Minibinder design review: a DUF2442 domain-containing protein

The starting design is a 77-residue minibinder that lays its second and third helices against the target, a DUF2442 domain-containing protein. Every structure and binding effect described here is predicted by computation, not measured.

Target sequence: MASLLSCEFNMDTVCVELKFADGSIISIDCIAVENEVAKNMYQQSELDYLIYNDPIGYADLILNGNPEEYLKNVTDYSPLD

Starting design: DFSSRESLEELREFLNELLEIVEENAKDEEDEYIIRYIEMAINMVEKLLNGGNSERLRQYIGKRVPRILFLIAQKQQ

Backbone model:
């Protein structure tokens, strides 16, 4: 895959957009991802936190990781309870 | 349903008041997390007020208000 030039949350489309040196763009639909992987309000808010504070980490999780497992691990321990 | 400028301005004022309350009572990292989340919501509302016209963003922000309130309520337990 070509070098990543940018990874930013686009508020107008509600997507995390990855732009690469070869001109290609990957667009992650944040609404669709949330509906598919987040099971409760703790998990939903954790996704939102990643989108805003670490969009690269969000993209890596969605594209290369296991988001359901991640969300279970960070919210089942319940430091936010 | 934040479909009008007036309703968005009311939401902005509400979120700013909520932010002030949480900031005044902040004690730990969970409170800082909630503060950041409210700030995120305020930024989205300001985007809509400053000429944004995204129905997707309006729907997105509408779902965040109950989540903010949920997080605050759970913290108080």
């Amino acid at each position: 895959m070509a070098s990543l030039l940018s990874c930013e949350f686009n508020m107008d489309t509600v997507c995390v957009e990855l732009k690469f040196a070869d001109g290609s763009i990957i667009s992650i639909d944040c609404i669709a991802v949330e509906n598919e992987v987040a099971k409760n309000m703790y998990q939903q808010s954790e996704l939102d936190y990643l989108i805003y504070n670490d969009p690269i980490g969000y993209a890596d999780l969605i594209l290369n990781g296991n988001p359901e497992e991640y969300l279970k691990n960070v919210t089942d321990y319940s430091p936010l309870d | 349903d934040f479909s009008s400028r007036e309703s968005l301005e009311e939401l902005r004022e509400f979120l700013n008041e909520l932010l002030e309350i949480v900031e005044e009572n902040a004690k730990d990292e969970e409170d800082e997390y909630i503060i950041r989340y409210i700030e995120m919501a305020i930024n989205m509302v300001e985007k809509l007020l400053n000429g944004g016209n995204s129905e997707r963003l309006r729907q997105y922000i509408g779902k965040r208000v109950p989540r903010i309130l949920f997080l605050i309520a759970q913290k108080q337990q």

On binder helix 2, Tyr33, Arg36, Tyr37 and Met40 follow the target helix that carries Ser45, Asp48, Tyr49 and Tyr52. Binder Met44, Lys47, Ser54 and Leu57 gather around the target loop at Met11 and Asp12. On helix 3, Tyr60 rests against target Val14, Arg64 and Arg67 form salt bridges with target Glu34 and Asp48, and Phe70 and Leu71 meet target Tyr42. Each design is made from and compared with the template, meaning the best design so far.

1. Y37K/L57Q/Y60Q is predicted to bind far worse. In the template, Tyr37 and Tyr60 hydrogen-bond to target Asp48, while Leu57 and Tyr60 cover target Met11 and Val14. The mutant cannot be placed reliably, plausibly because flexible polar side chains replace so much nonpolar surface.

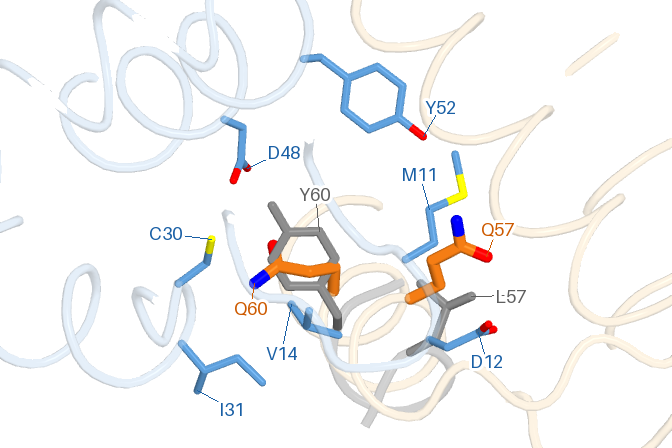
Y60Q and L57Q laid onto the earlier pose near target Met11, Val14 and Asp48, with old side chains gray, new ones orange and target residues blue. Only one of the repeated predictions is pictured each time, with dashes for its possible hydrogen bonds; the text follows the consensus of the predictions, so the two can differ.

2. R36E/Y60F/R67M ranks higher and becomes the template. Glu36 hydrogen-bonds to target Tyr49, which the arginine only leaned against. Phe60 stays on target Val14 but has no hydroxyl for Asp48. Met67 gives up the salt bridges to target Glu34 and Asp48 and lies along Met41, Gln44 and Ser45. The lost polar bonds thus look dispensable, though no single mutation can be credited.

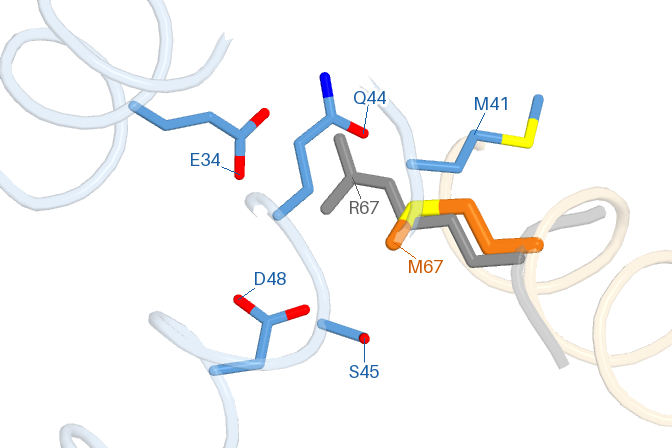
R67M beside target Glu34, Met41, Gln44, Ser45 and Asp48.

3. Y37F/F60H/F70H underperforms in silico. Phe37 keeps target Ser45 but loses Asp48, the partner of the tyrosine hydroxyl. His60 leaves target Val14, and His70 reaches target Met41 but no longer Tyr42. Histidine may be too small and polar to stand in for phenylalanine on these patches.

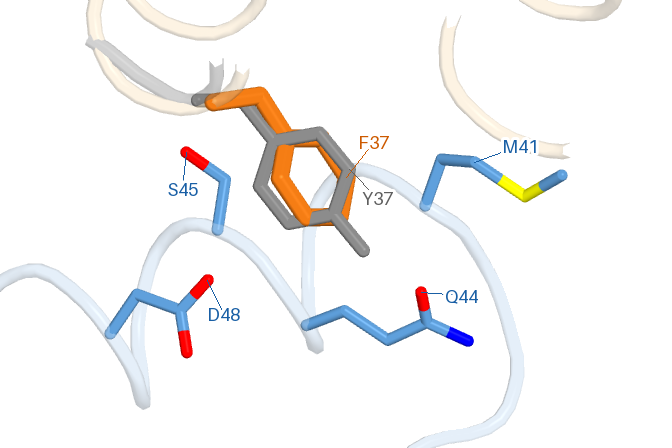
Y37F near target Ser45 and Asp48, with the old binder laid onto the new pose.

4. For E36S/L57A, the predicted effect is negative. Ser36 loses the hydrogen bond to target Tyr49, and Ala57 only grazes target Met11 and Val14, which leucine covered. The salt bridge from binder Lys47 to target Asp12 also goes. Both replacements seem too short to engage the surface.

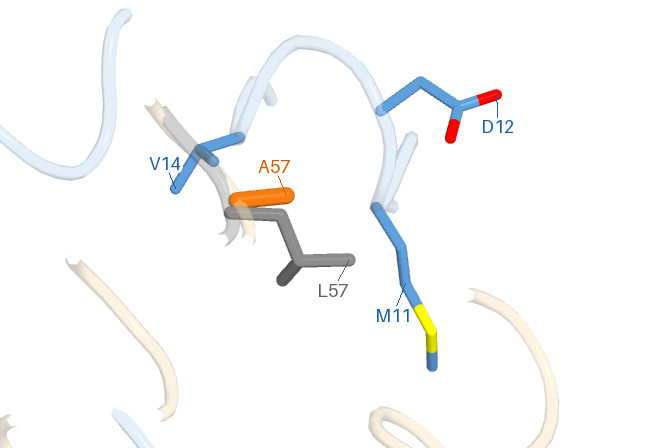
L57A beside target Met11, Asp12 and Val14.

5. With E36R/M67R, predicted binding is reduced. Arg36 lies against target Tyr49 and hydrogen-bonds to Asn53, and Arg67 regains its salt bridges to target Glu34 and Asp48, while binder Tyr33 loses a hydrogen bond to target Ser45. This reversal supports Glu36 and Met67 as a pair. The salt bridges may not repay the cost of removing water from their charges.

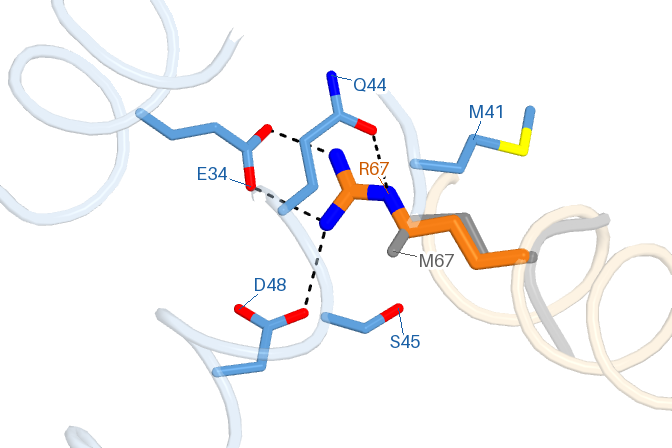
M67R among target Glu34, Met41, Gln44 and Asp48.

6. K47I/R64L is predicted to bind better and is carried forward. Ile47 keeps contact with target Met11 while dropping the salt bridge to Asp12. Leu64 gives up the bridges to target Glu34 and Asp48 and only skims the surface. Elsewhere, Glu36 gains a hydrogen bond to target Asn53, and Tyr37 takes over from Tyr33 in bonding to the backbone of target Ser45. A nonpolar neighbor should suit Met11, but the gain could equally come from position 64 or these shifts.

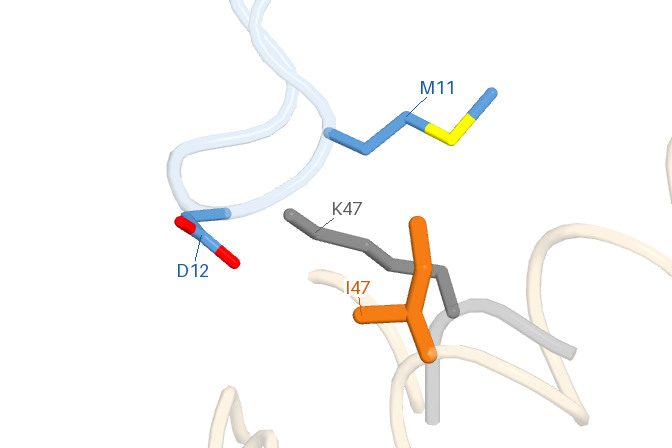
K47I next to target Met11 and Asp12.

7. K63I/F70Y ranks far lower. Lys63 forms a salt bridge with target Glu34 and a hydrogen bond with Asn35; isoleucine loses these, although its backbone still bonds to target Gln44. Tyr70 meets target Met41 and Tyr42 as phenylalanine did. The contacts point to the lysine as the costlier loss, without clearing the added hydroxyl.

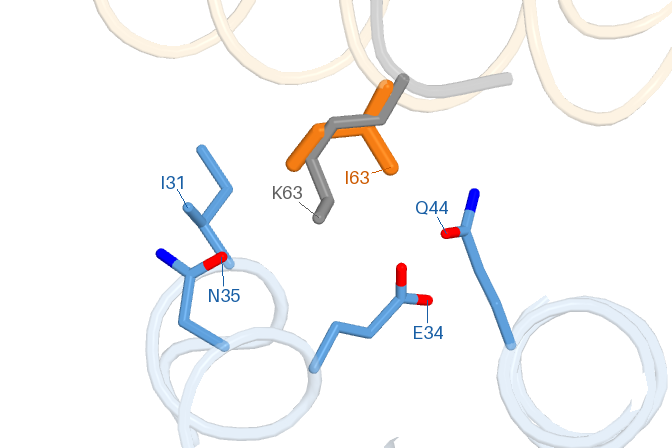
K63I near target Ile31, Glu34, Asn35 and Gln44.

8. E29R/E39D/F70L is predicted to bind worse. Binder position 29 has no lasting target contact before or after, Asp39 gains a hydrogen bond to target Tyr52, and Leu70 still meets target Met41 and Tyr42. The contacts do not explain the drop, though leucine may fit there less well than a flat ring.

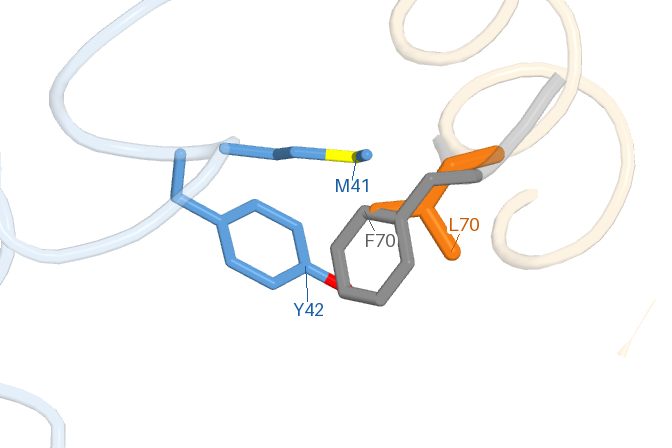
F70L against target Met41 and Tyr42.

9. D28Y/L71M has a strongly negative predicted effect. Leu71 sits against target Tyr42, whereas Met71 merely brushes target Ser45. Binder Glu36 and Met44 also lose their contacts with target Asn53 and Met11, respectively. Leaving Tyr42 is a likely cost, but Tyr28, though it makes no stable target contact, could disturb the binder's own loop.

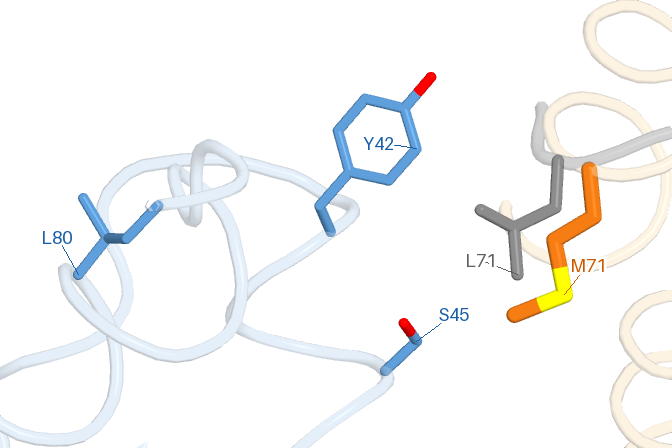
L71M with target Tyr42, Ser45 and Leu80.

10. E36F/M40F underperforms badly in silico. The template's Glu36 hydrogen-bonds to target Asn53, and its Met40 lies against target Tyr52. No dependable complex emerges for the mutant. Phenylalanine cannot make that hydrogen bond, and rigid rings on adjacent helical turns may crowd the target.

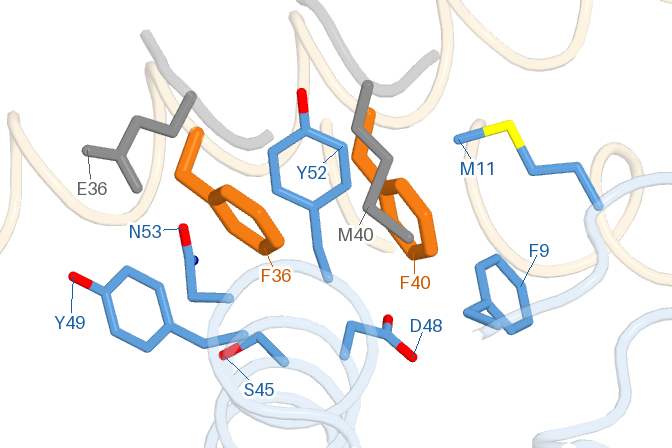
M40F and E36F with target Phe9, Tyr49, Tyr52 and Asn53.

11. Predicted binding is sharply reduced by Y37F/M67F. Tyr37 had hydrogen-bonded to the backbone of target Ser45, with Met67 fitted alongside target Gln44 and Ser45. The mutant's placement is uncertain, so it is only an inference that losing the hydroxyl, adding a bulky ring nearby, or both spoil the fit.

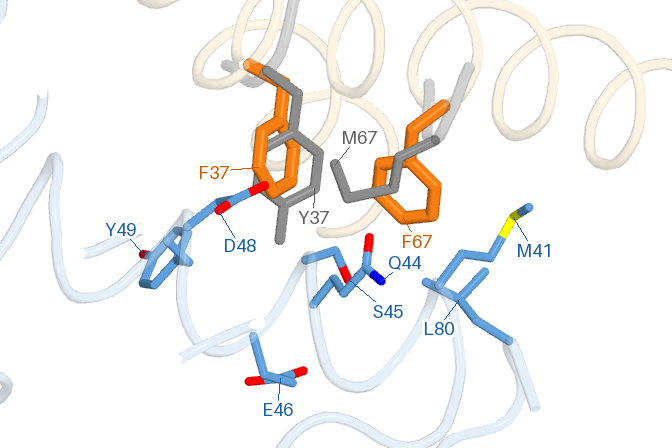
Y37F and M67F around target Gln44, Ser45, Asp48 and Tyr49.

12. S3K/E30F/M67R leaves predicted binding about unchanged, and the template stays. Binder positions 3 and 30 make no persistent target contact in either form. Arg67 again bridges to target Glu34 and Asp48, while Tyr37 loses its bond to the backbone of target Ser45 and Tyr33 gains one. As in design 5, the restored salt bridges bring no evident net benefit, but methionine does not look essential here either.

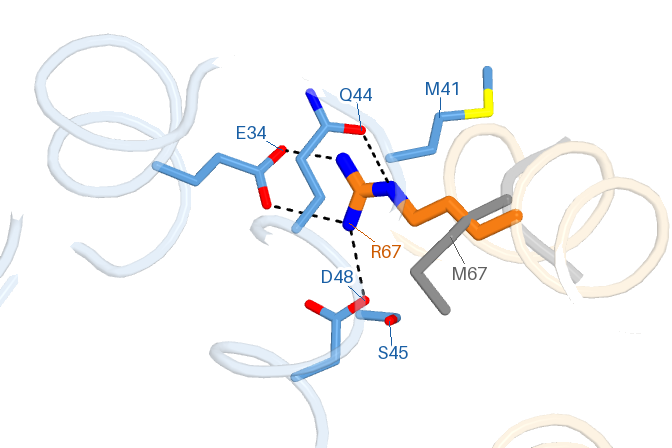
M67R facing target Glu34, Gln44, Ser45 and Asp48.

13. E30Y/N43G/L64I ranks much lower, with no reliable placement on the target. Of the residues replaced, only Asn43 has a clear interface role, a hydrogen bond to target Tyr52. Glycine removes that side chain and may loosen helix 2, while isoleucine favors helices less than leucine does. These possible costs cannot be separated.

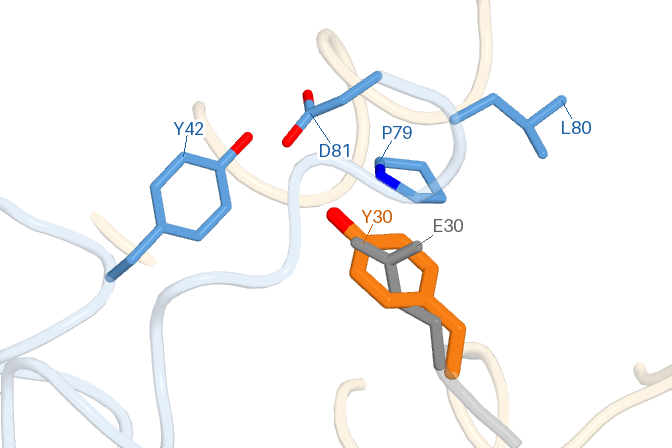
E30Y with target Tyr42, Pro79, Leu80 and Asp81.

14. The predicted effect of S54Q/R56F/F60Q is strongly negative. In the template, Ser54 bonds to the backbone of target Asp12, Arg56 pairs with target Asp29, and Phe60 contacts target Val14, Ile31 and Asp48. How the mutant sits is unresolved. A polar residue at binder position 60 is a suspect, as in designs 1 and 3, and Gln54 may be too long for serine's bond.

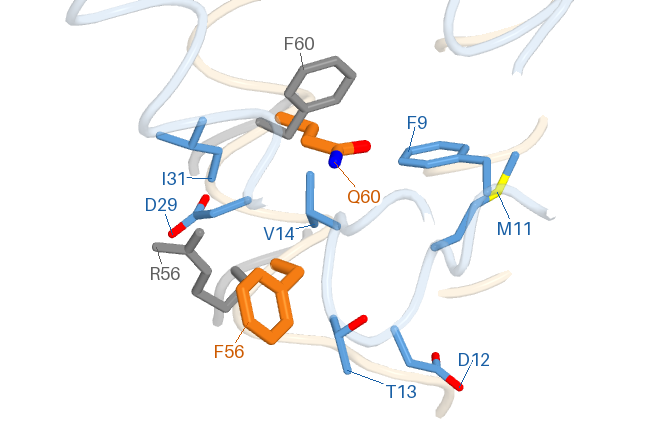
R56F and F60Q laid onto the earlier pose near target Val14, Asp29 and Ile31.

15. G52S/R56E outperforms the template in silico and replaces it. Ser52 adds a hydrogen bond to target Asp12 where glycine had no regular contact. Glu56 stays against target Val14 but loses Ile31 and the salt bridge to Asp29. The new loop bond may account for the gain, although neither mutation is tried alone.

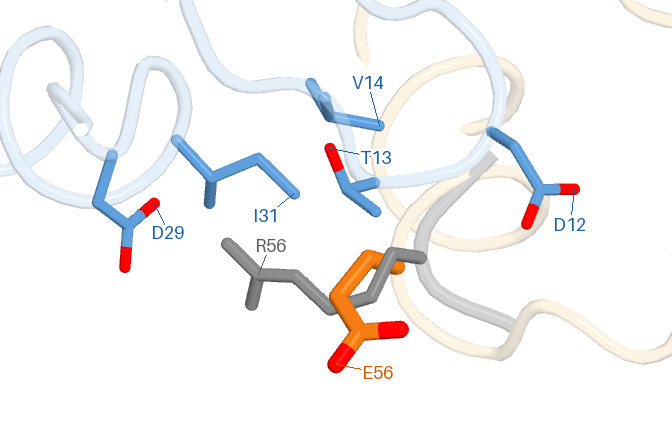
R56E beside target Asp12, Val14, Asp29 and Ile31.

16. F60Q/K63M is predicted to bind much worse and yields no trustworthy complex. It removes the ring covering target Val14 and Ile31, along with the amine that engages target Glu34 and Asn35. Either loss could be responsible, in keeping with designs 7 and 14.

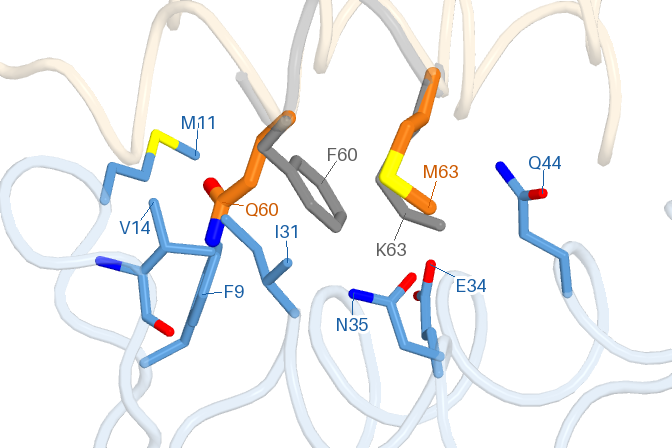
K63M and F60Q laid onto the earlier pose near target Val14, Ile31, Glu34 and Asn35.

Design 15 is the best overall, ranking far above the start with a confidently predicted interface. It carries R36E/K47I/G52S/R56E/Y60F/R64L/R67M, accumulated from designs 2, 6 and 15.

Final design: DFSSRESLEELREFLNELLEIVEENAKDEEDEYIIEYIEMAINMVEILLNGSNSEELRQFIGKLVPMILFLIAQKQQ

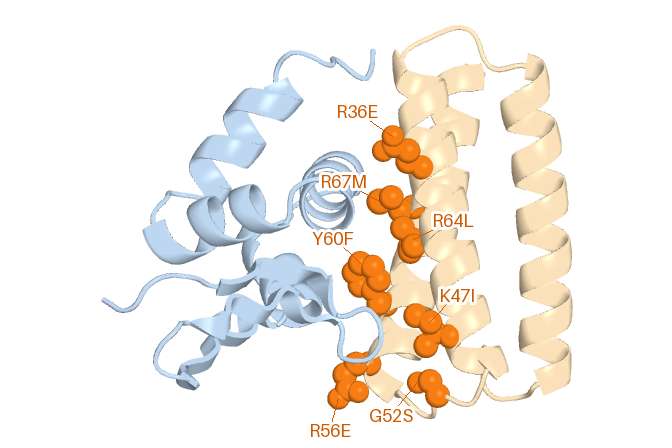
The whole final complex, with the target pale blue, the binder pale orange and side chains that differ from the start as orange spheres.

The predictions favor nonpolar cover for the target's hydrophobic patches, although grouped mutations make each preference an inference. Binder Met40, Met44 and Ile47 cover the surface formed by target Phe9, Met11 and Tyr52. Binder Leu57 and Phe60 cover target Val14, with the ring extending to Ile31, and binder Phe70 and Leu71 cover the patch at target Met41 and Tyr42. Position 67 accepts a flexible side chain, methionine or, in the later template, arginine.

They also favor specific polar contacts: binder Tyr37 to the backbone of target Ser45, binder Glu36 to target Asn53, binder Asn43 to target Tyr52, binder Ser52 and Ser54 to target Asp12, and binder Lys63 to target Glu34 and Asn35. Pairing every target acid with a positive charge appears unnecessary, since each improvement gives up salt bridging. The changes to avoid, on these predictions, are polar residues at binder position 60, a small or polar residue at 57, loss of the Tyr37 hydroxyl or Lys63 amine, new rings at 36, 40 or 67, glycine at 43, and the tested replacements for Phe70 and Leu71.